The binder covers a surface of the murein DD-endopeptidase MepH, from Enterobacteriaceae, that is built mostly from loops, with some helix and strand. Aromatic, aliphatic and charged side chains all lie within it.

Target: MAIHRLEQQLGKPYVWGGTRPDQGFDCSGLVFYAYNKILEAKLPRTANEMYHYRRATIVANNDLRRGDLLFFHIHSREIADHMGVYLGDGQFIESPRTGETIRVSRLAEPFWQDHFLGARRILTEETIL

Starting minibinder, 72 residues: GESEGEIFAKALYEALKQLKKSTKNKKFRKKISKILKDFEKAFKKNGDGSLTEDEAEHFLFDYVMLLYEINQ

The two are predicted to dock like this:
Amino acid sequence: MAIHRLEQQLGKPYVWGGTRPDQGFDCSGLVFYAYNKILEAKLPRTANEMYHYRRATIVANNDLRRGDLLFFHIHSREIADHMGVYLGDGQFIESPRTGETIRVSRLAEPFWQDHFLGARRILTEETIL
Amino acid sequence: GESEGEIFAKALYEALKQLKKSTKNKKFRKKISKILKDFEKAFKKNGDGSLTEDEAEHFLFDYVMLLYEINQ
């Protein structure tokens, strides 16, 4: 359900502050859009707020599952300034940055490995409406 | 004077302009132009030379990612 909503946005533009399909999305806006209609308690708006969200479970790197939120630190050591959603098989969907479109990327790429901060799980029987 | 935030924002904006001048690749120049346009909108919204913390983080992110792409 949430993953399907994400996949429907492939090819749409990155838009800073965007949260709607007809506008485009930033990294966290994509997740905000796809997840908040099905969660009992809604995710906060920014990637760093989602990374620190108390209702999300910390996920070990070897326990990633489809739907887990992946967080990255691009220009800070400890602030999550980018994110995507794990699709399985080493892939994640993201709205990457200005001038690009929503796409599937590979976690194994050195850039993403070098900037990976951690993962969080929010989709559970206790959190879904 | 200007606040530290205003100094940082103006320095980042000038860095993007200088990067555009030094970059010949049309694809990267178009990306820089789009970032500069968004930056200018933020200046108009907030008053010249100021950004919110979220705006500053956003534009810094775009700058860092652009540097990585150009150096590949």

Structures and outcomes alike are computed, not measured, with each effect drawn from comparing predicted interfaces. Every step edits the binder, starting from the best design so far, called the template, and is judged against it.

## Step 1: F39V

Q: F39 sits in helix 2 of the starting design, which has no reliable placement on the target and so no contacts to read. What does F39V do to affinity?

A: Lowers it, by prediction. The binder still has no settled position, so contacts cannot explain the loss. The template stays.

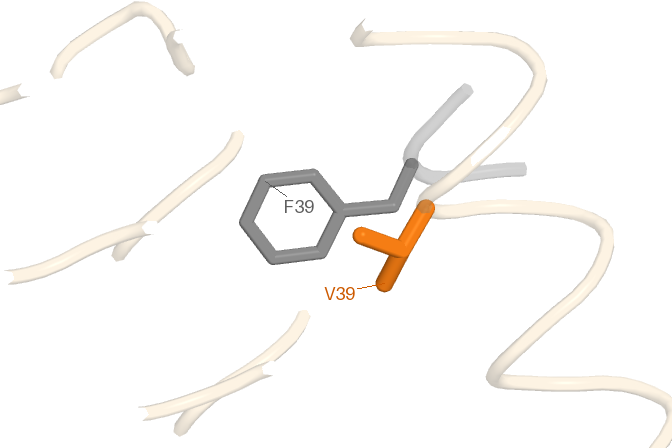
F39V, with no target residue near enough to draw; close-ups show old side chains in gray, new ones in orange and target residues in blue. In every panel, a dashed line is a polar contact in that particular model; only those that persist from model to model count as bonds in the text.

## Step 2: E57L and E69Q

Q: Both glutamates lie in helix 3, with no partners we can assign. Do E57L and E69Q bring about stronger binding than the template's?

A: No, predicted binding weakens. Removing these two charges leaves the placement uncertain and the cause unclear. Both edits are dropped.

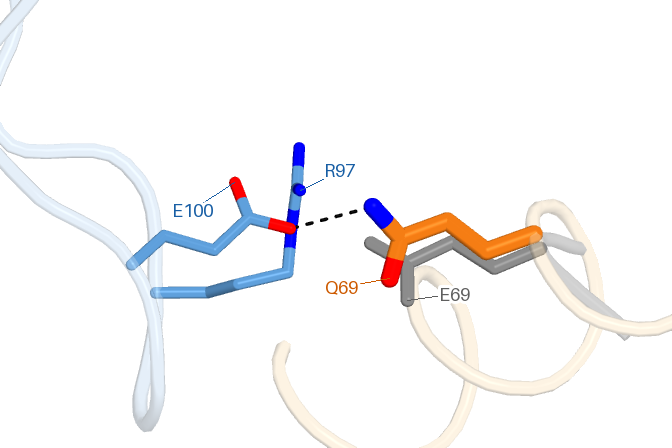
E69Q, with target R97 and E100.

## Step 3: E57R

Q: Take E57 again, still without known contacts, and reverse its charge. Would swapping the template for the E57R variant improve our hit?

A: Yes, a predicted improvement, and E57R is carried forward. The binder now takes a definite position, with R57 against target I79. A long side chain probably helps by reaching this surface, and removing an acid near target D81 may help too.

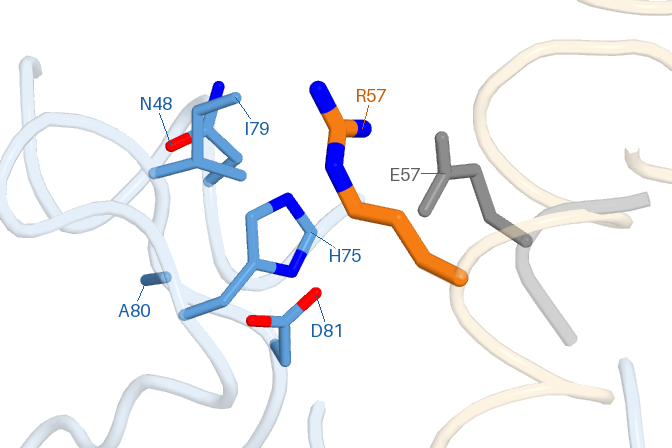
E57R, with target N48, H75, I79, A80 and D81.

## Step 4: L60V and Y68E

Q: In helix 3, L60 rests on target I74 and Y68 on target F111. Does binding get worse or better with L60V and Y68E?

A: Much worse, the prediction says, and the template stands. The binder loses its defined placement. Shortening one nonpolar side chain and trading a ring for an acid plausibly uncovers a hydrophobic patch, though neither edit can be blamed alone.

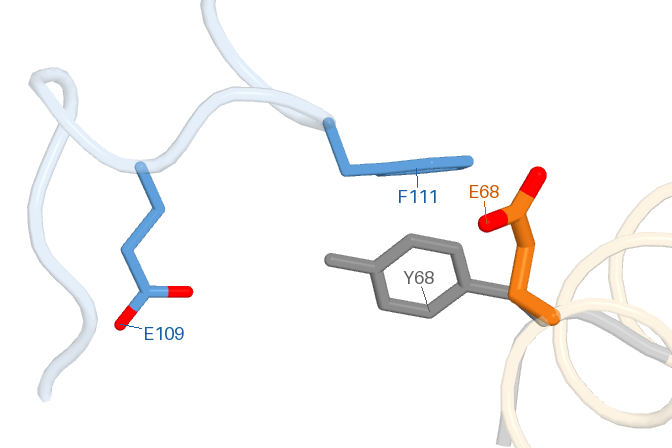
Y68E, with target E109 and F111.

## Step 5: L12M, E55D and V64G

Q: L12, in helix 1, has no lasting target contact. In helix 3, E55 touches target W16, and V64 meets target I74 and F111. With L12M, E55D and V64G, is binding increased, decreased or unchanged?

A: Decreased, as modelled, and none is kept. No dependable complex emerges. Glycine removes a packing side chain and tends to loosen helices, which makes V64G a suspect, but only a suspect.

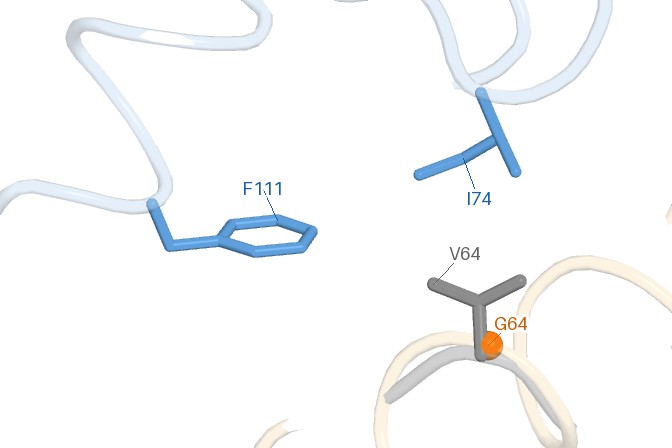
V64G, with target I74 and F111.

## Step 6: E4D, K31D and E55N

Q: E4, in helix 1, has no regular target partner. K31, in helix 2, touches target G99 and forms a salt bridge with target E100, while E55 leans on target W16. What do E4D, K31D and E55N do to affinity?

A: Raise it greatly, by prediction, and all three enter the template. D31 pairs with target R97 and still touches G99, although it lies near the like-charged E100. Binder K27 takes over the bridge to target E100 and hydrogen-bonds to the G99 backbone, despite nearby R97. N55 adds a hydrogen bond to its packing on target W16. D4 stays out of contact, and binder F61 leaves target R97. The new polar pairings probably explain the gain, but no single edit can claim it.

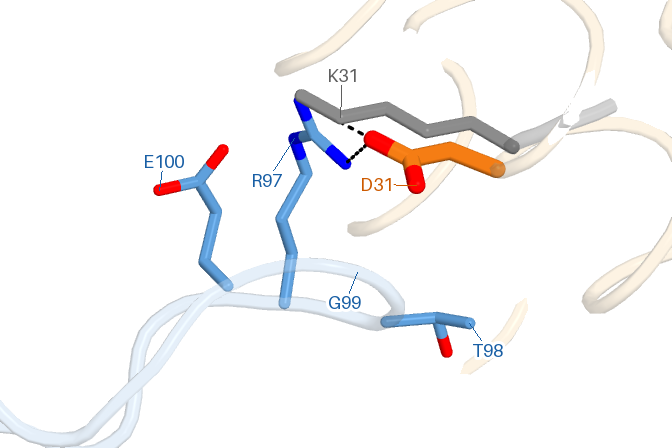
K31D, with target R97, T98, G99 and E100.

## Step 7: R57N and H58W

Q: In helix 3, R57 lies against target N48 and I79, while H58 hydrogen-bonds to target Y14 and touches W16. Do R57N and H58W bring about stronger binding?

A: No, modelled binding weakens, so both are discarded. N57 only grazes target D81, and W58 lies on target W16 and G17 without the Y14 bond. Binder N55 loses its hold on target W16, and binder D54 leaves target T46. The larger ring may crowd its neighbours, or asparagine may be too short.

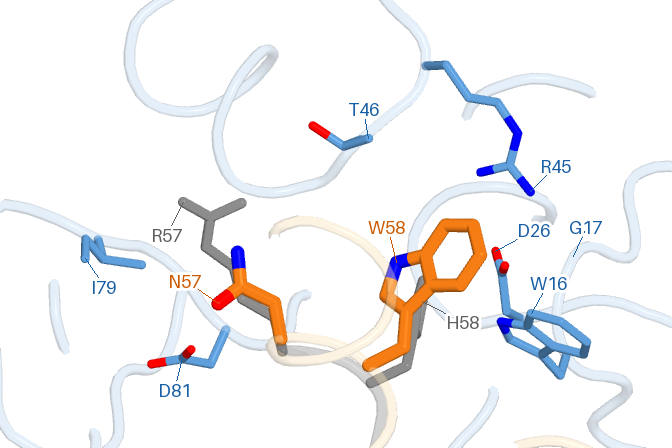
H58W and R57N, with target residues including W16, G17, T46, I79 and D81.

## Step 8: F59K

Q: F59, in helix 3, sits against target W16. Would replacing the template with the F59K variant improve our hit?

A: No, a large predicted setback, and F59 stays. The binder no longer settles reliably on the target. A flexible, charged lysine is probably a poor substitute for a ring beside tryptophan.

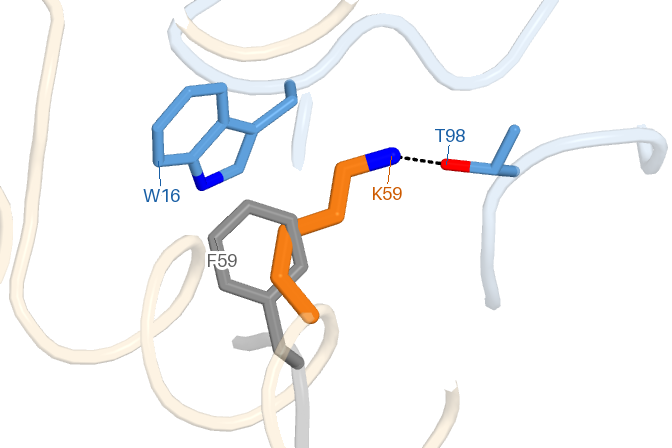
F59K, with target W16 and T98.

## Step 9: F43V and T52S

Q: Neither F43, in helix 2, nor T52, in a loop, touches the target consistently. Does binding get worse or better with F43V and T52S?

A: Better, most likely, going by the prediction, and both join the template. Neither new residue engages the target, and binder D38, D54 and R57 lose their packing on target W16, T46 and N48, respectively. The contacts do not explain this gain.

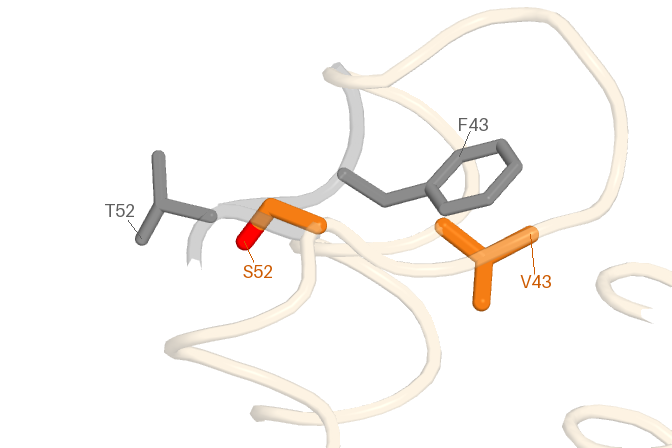
F43V and T52S, with no target residue close enough to draw.

## Step 10: L66R

Q: L66, in helix 3, lies along target R97. Is binding increased, decreased or unchanged by L66R?

A: Sharply decreased, as computed, so L66 remains. The binder's position becomes uncertain. Leucine may fit against the hydrocarbon stem of target R97 where a larger, more polar side chain cannot, and like charges could add repulsion.

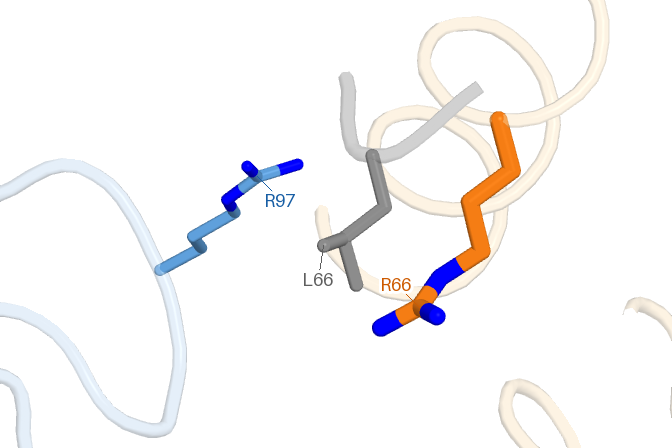
L66R, with target R97.

## Step 11: L60Q

Q: L60 still rests on target I74. What does L60Q do to affinity?

A: Leaves it about unchanged, by prediction, and the template holds. Q60 keeps the contact with target I74 and hydrogen-bonds to target H75, while binder V64 slips off I74. Glutamine seems long enough to do leucine's packing, and the gain and loss may cancel.

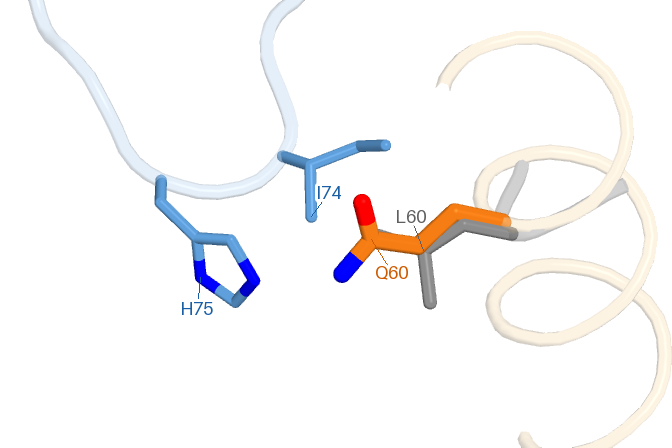
L60Q, with target I74 and H75.

## Step 12: R57Y and Y68F

Q: R57 now touches target I79, hydrogen-bonds to the A80 backbone and forms a salt bridge with D81. Y68 lies on target E109 and F111, hydrogen-bonding to the former. Do R57Y and Y68F bring about stronger binding?

A: No; predicted binding roughly matches the template, which stays. Y57 settles on target H75 and F68 on target P110 and F111, while binder V64 loses F111. The old polar bonds appear replaceable, perhaps because new ring packing compensates.

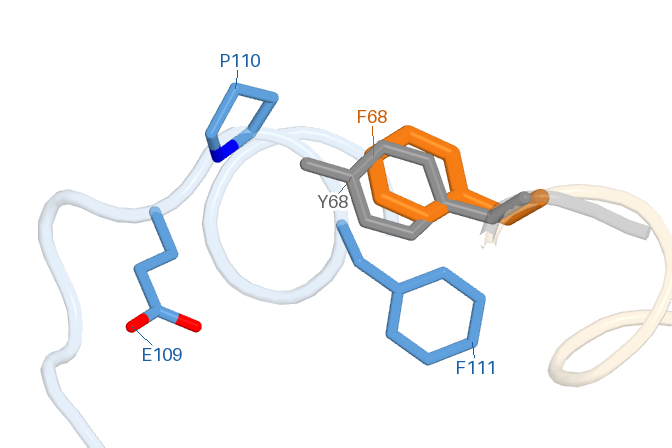
Y68F, with target E109, P110 and F111.

## Step 13: V64A

Q: V64 contacts target I74 and F111. Would swapping the template for the V64A variant improve our hit?

A: No, it is a lateral change in the prediction, and is not kept. Alanine reaches both of the same target residues, so a small side chain seems sufficient here.

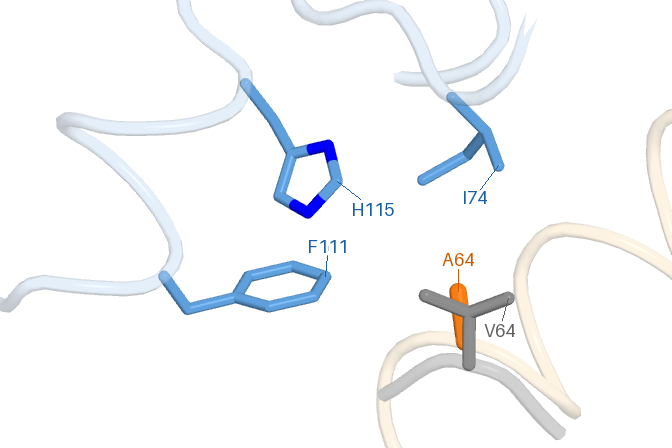
V64A, with target I74, F111 and H115.

## Step 14: F61L

Q: F61, in helix 3, nestles among target I74, H82, F111 and W112. Does binding get worse or better with F61L?

A: Most likely neither, as modelled, and F61 stays. Leucine retains only target I74 and H82, but binder M65 now reaches H82 as well. The neighbouring methionine may make up for some of the missing ring.

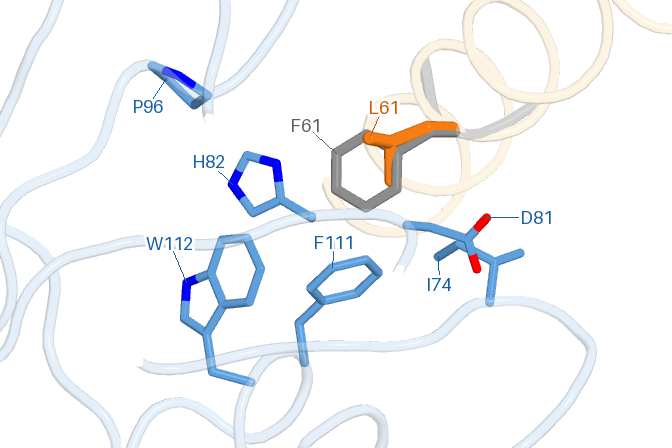
F61L, with target I74, D81, H82, P96, F111 and W112.

## Step 15: K27H

Q: K27, in helix 2, bridges to target E100 and bonds to the G99 backbone, close to the positive R97. Is binding increased, decreased or unchanged by K27H?

A: Essentially unchanged, as computed, and the edit is set aside. H27 holds no steady contact with the target. Lysine's attractions may have been largely offset by repulsion from target R97.

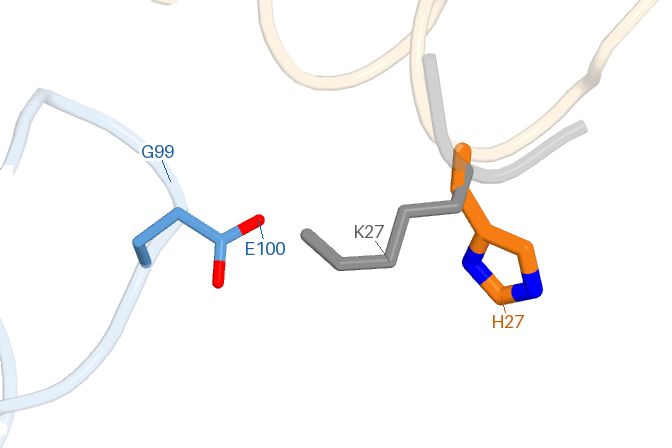
K27H, with target G99 and E100.

## Step 16: F61Y

Q: Return to F61, among target I74, H82, F111 and W112. What does adding a hydroxyl, through F61Y, do to affinity?

A: Leaves predicted affinity about where it was, and the template with it. Y61 touches target I74, H82 and R97 and hydrogen-bonds to H82 and the P96 backbone. It gives up target F111 and W112, and binder M65 leaves P96. The new bonds seem only to repay the lost packing.

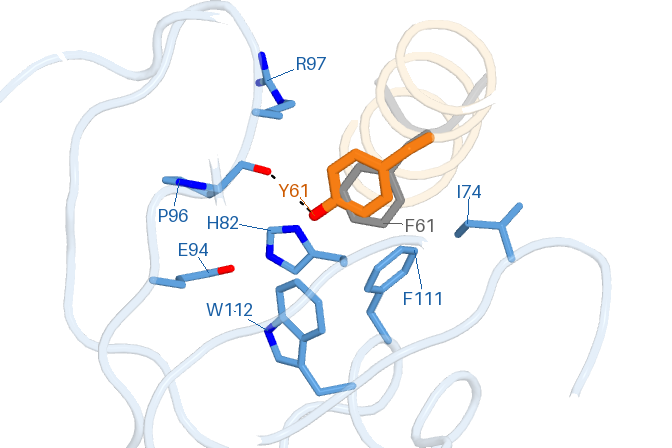
F61Y, with target residues including I74, H82, P96, R97, F111 and W112.

## Step 17: E69D

Q: E69 forms a salt bridge with target R97. Does E69D bring about stronger binding?

A: No; modelled binding is about level with the template, so E69 is retained. The shorter acid still pairs with target R97, though it sits near the negative target E100. Exact length appears to matter little while that bridge survives.

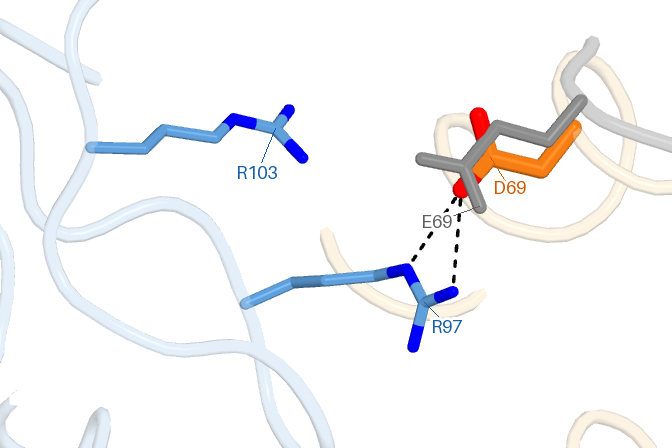
E69D, with target R97 and R103.

## Step 18: L66Y

Q: L66 rests against target R97. Would trading the template for the L66Y variant improve our hit?

A: No, a large predicted setback, and the edit is dropped. Y66 still touches target R97, binder D38 gains a hydrogen bond to target T98, and binder E69 gains a bridge to target R103. Binder K27 loses its contacts, but step 15 suggests that alone costs little. The bulkier ring may shift the fit, though the contacts do not account for so large a loss.

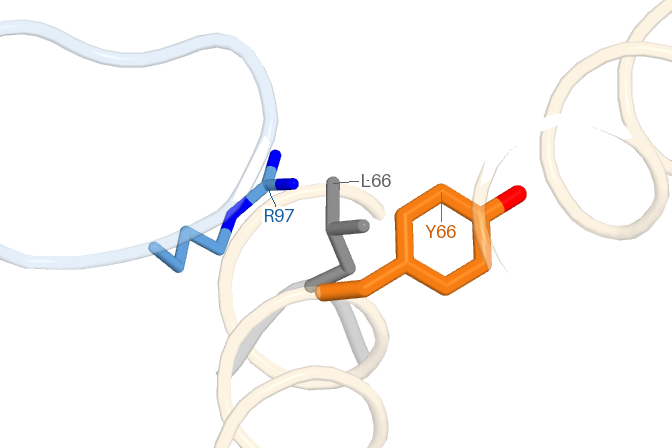
L66Y, with target R97.

## What the target wants

The best design is the template from step 9, which carries E4D, K31D, F43V, T52S, E55N and E57R. It is predicted to bind far better than the start, with a confidently modelled interface.

Final sequence: GESDGEIFAKALYEALKQLKKSTKNKKFRKDISKILKDFEKAVKKNGDGSLSEDNARHFLFDYVMLLYEINQ

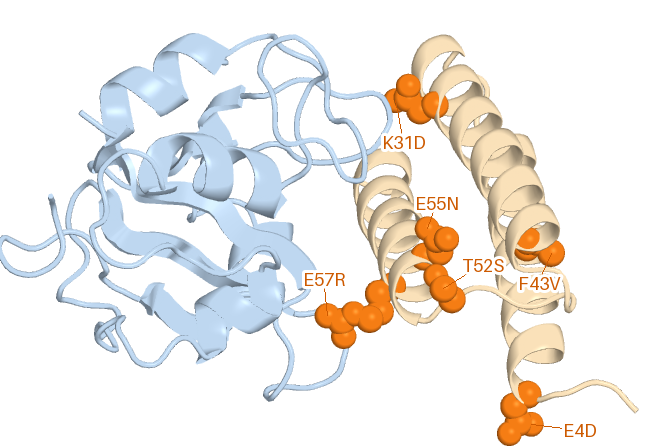
The whole final complex, with the target in pale blue, the binder in pale orange and side chains that differ from the start as orange spheres.

The predictions favor a binder whose helix 3 lays a mostly nonpolar face, positions 60, 61, 64, 65 and 68, over target I74, H82, F111 and W112. There is latitude here: leucine or glutamine at 60; phenylalanine, leucine or tyrosine at 61; valine or alanine at 64; and apparently tyrosine or phenylalanine at 68. Extra hydrogen bonds on this face bring no clear predicted gain when packing is lost in exchange.

Along the target loop from R97 to E100, they favor leucine at binder position 66, with acids at 31 and 69 facing R97 and binder D62 bonding to target T98. Near target Y14 and W16, the favored design has hydrogen-bonding side chains at 55 and 58 and keeps phenylalanine at 59, even though that ring shows no steady target contact in the final complex. Binder position 57 does better with arginine than glutamate, and tyrosine serves about as well when paired with Y68F.

The predictions argue most directly against arginine or tyrosine at binder position 66 and lysine at 59, and also against valine at 39 in the starting design. With less certainty, because these edits come in groups, they discourage glycine at 64, valine at 60 with an acid at 68, and asparagine at 57 with tryptophan at 58.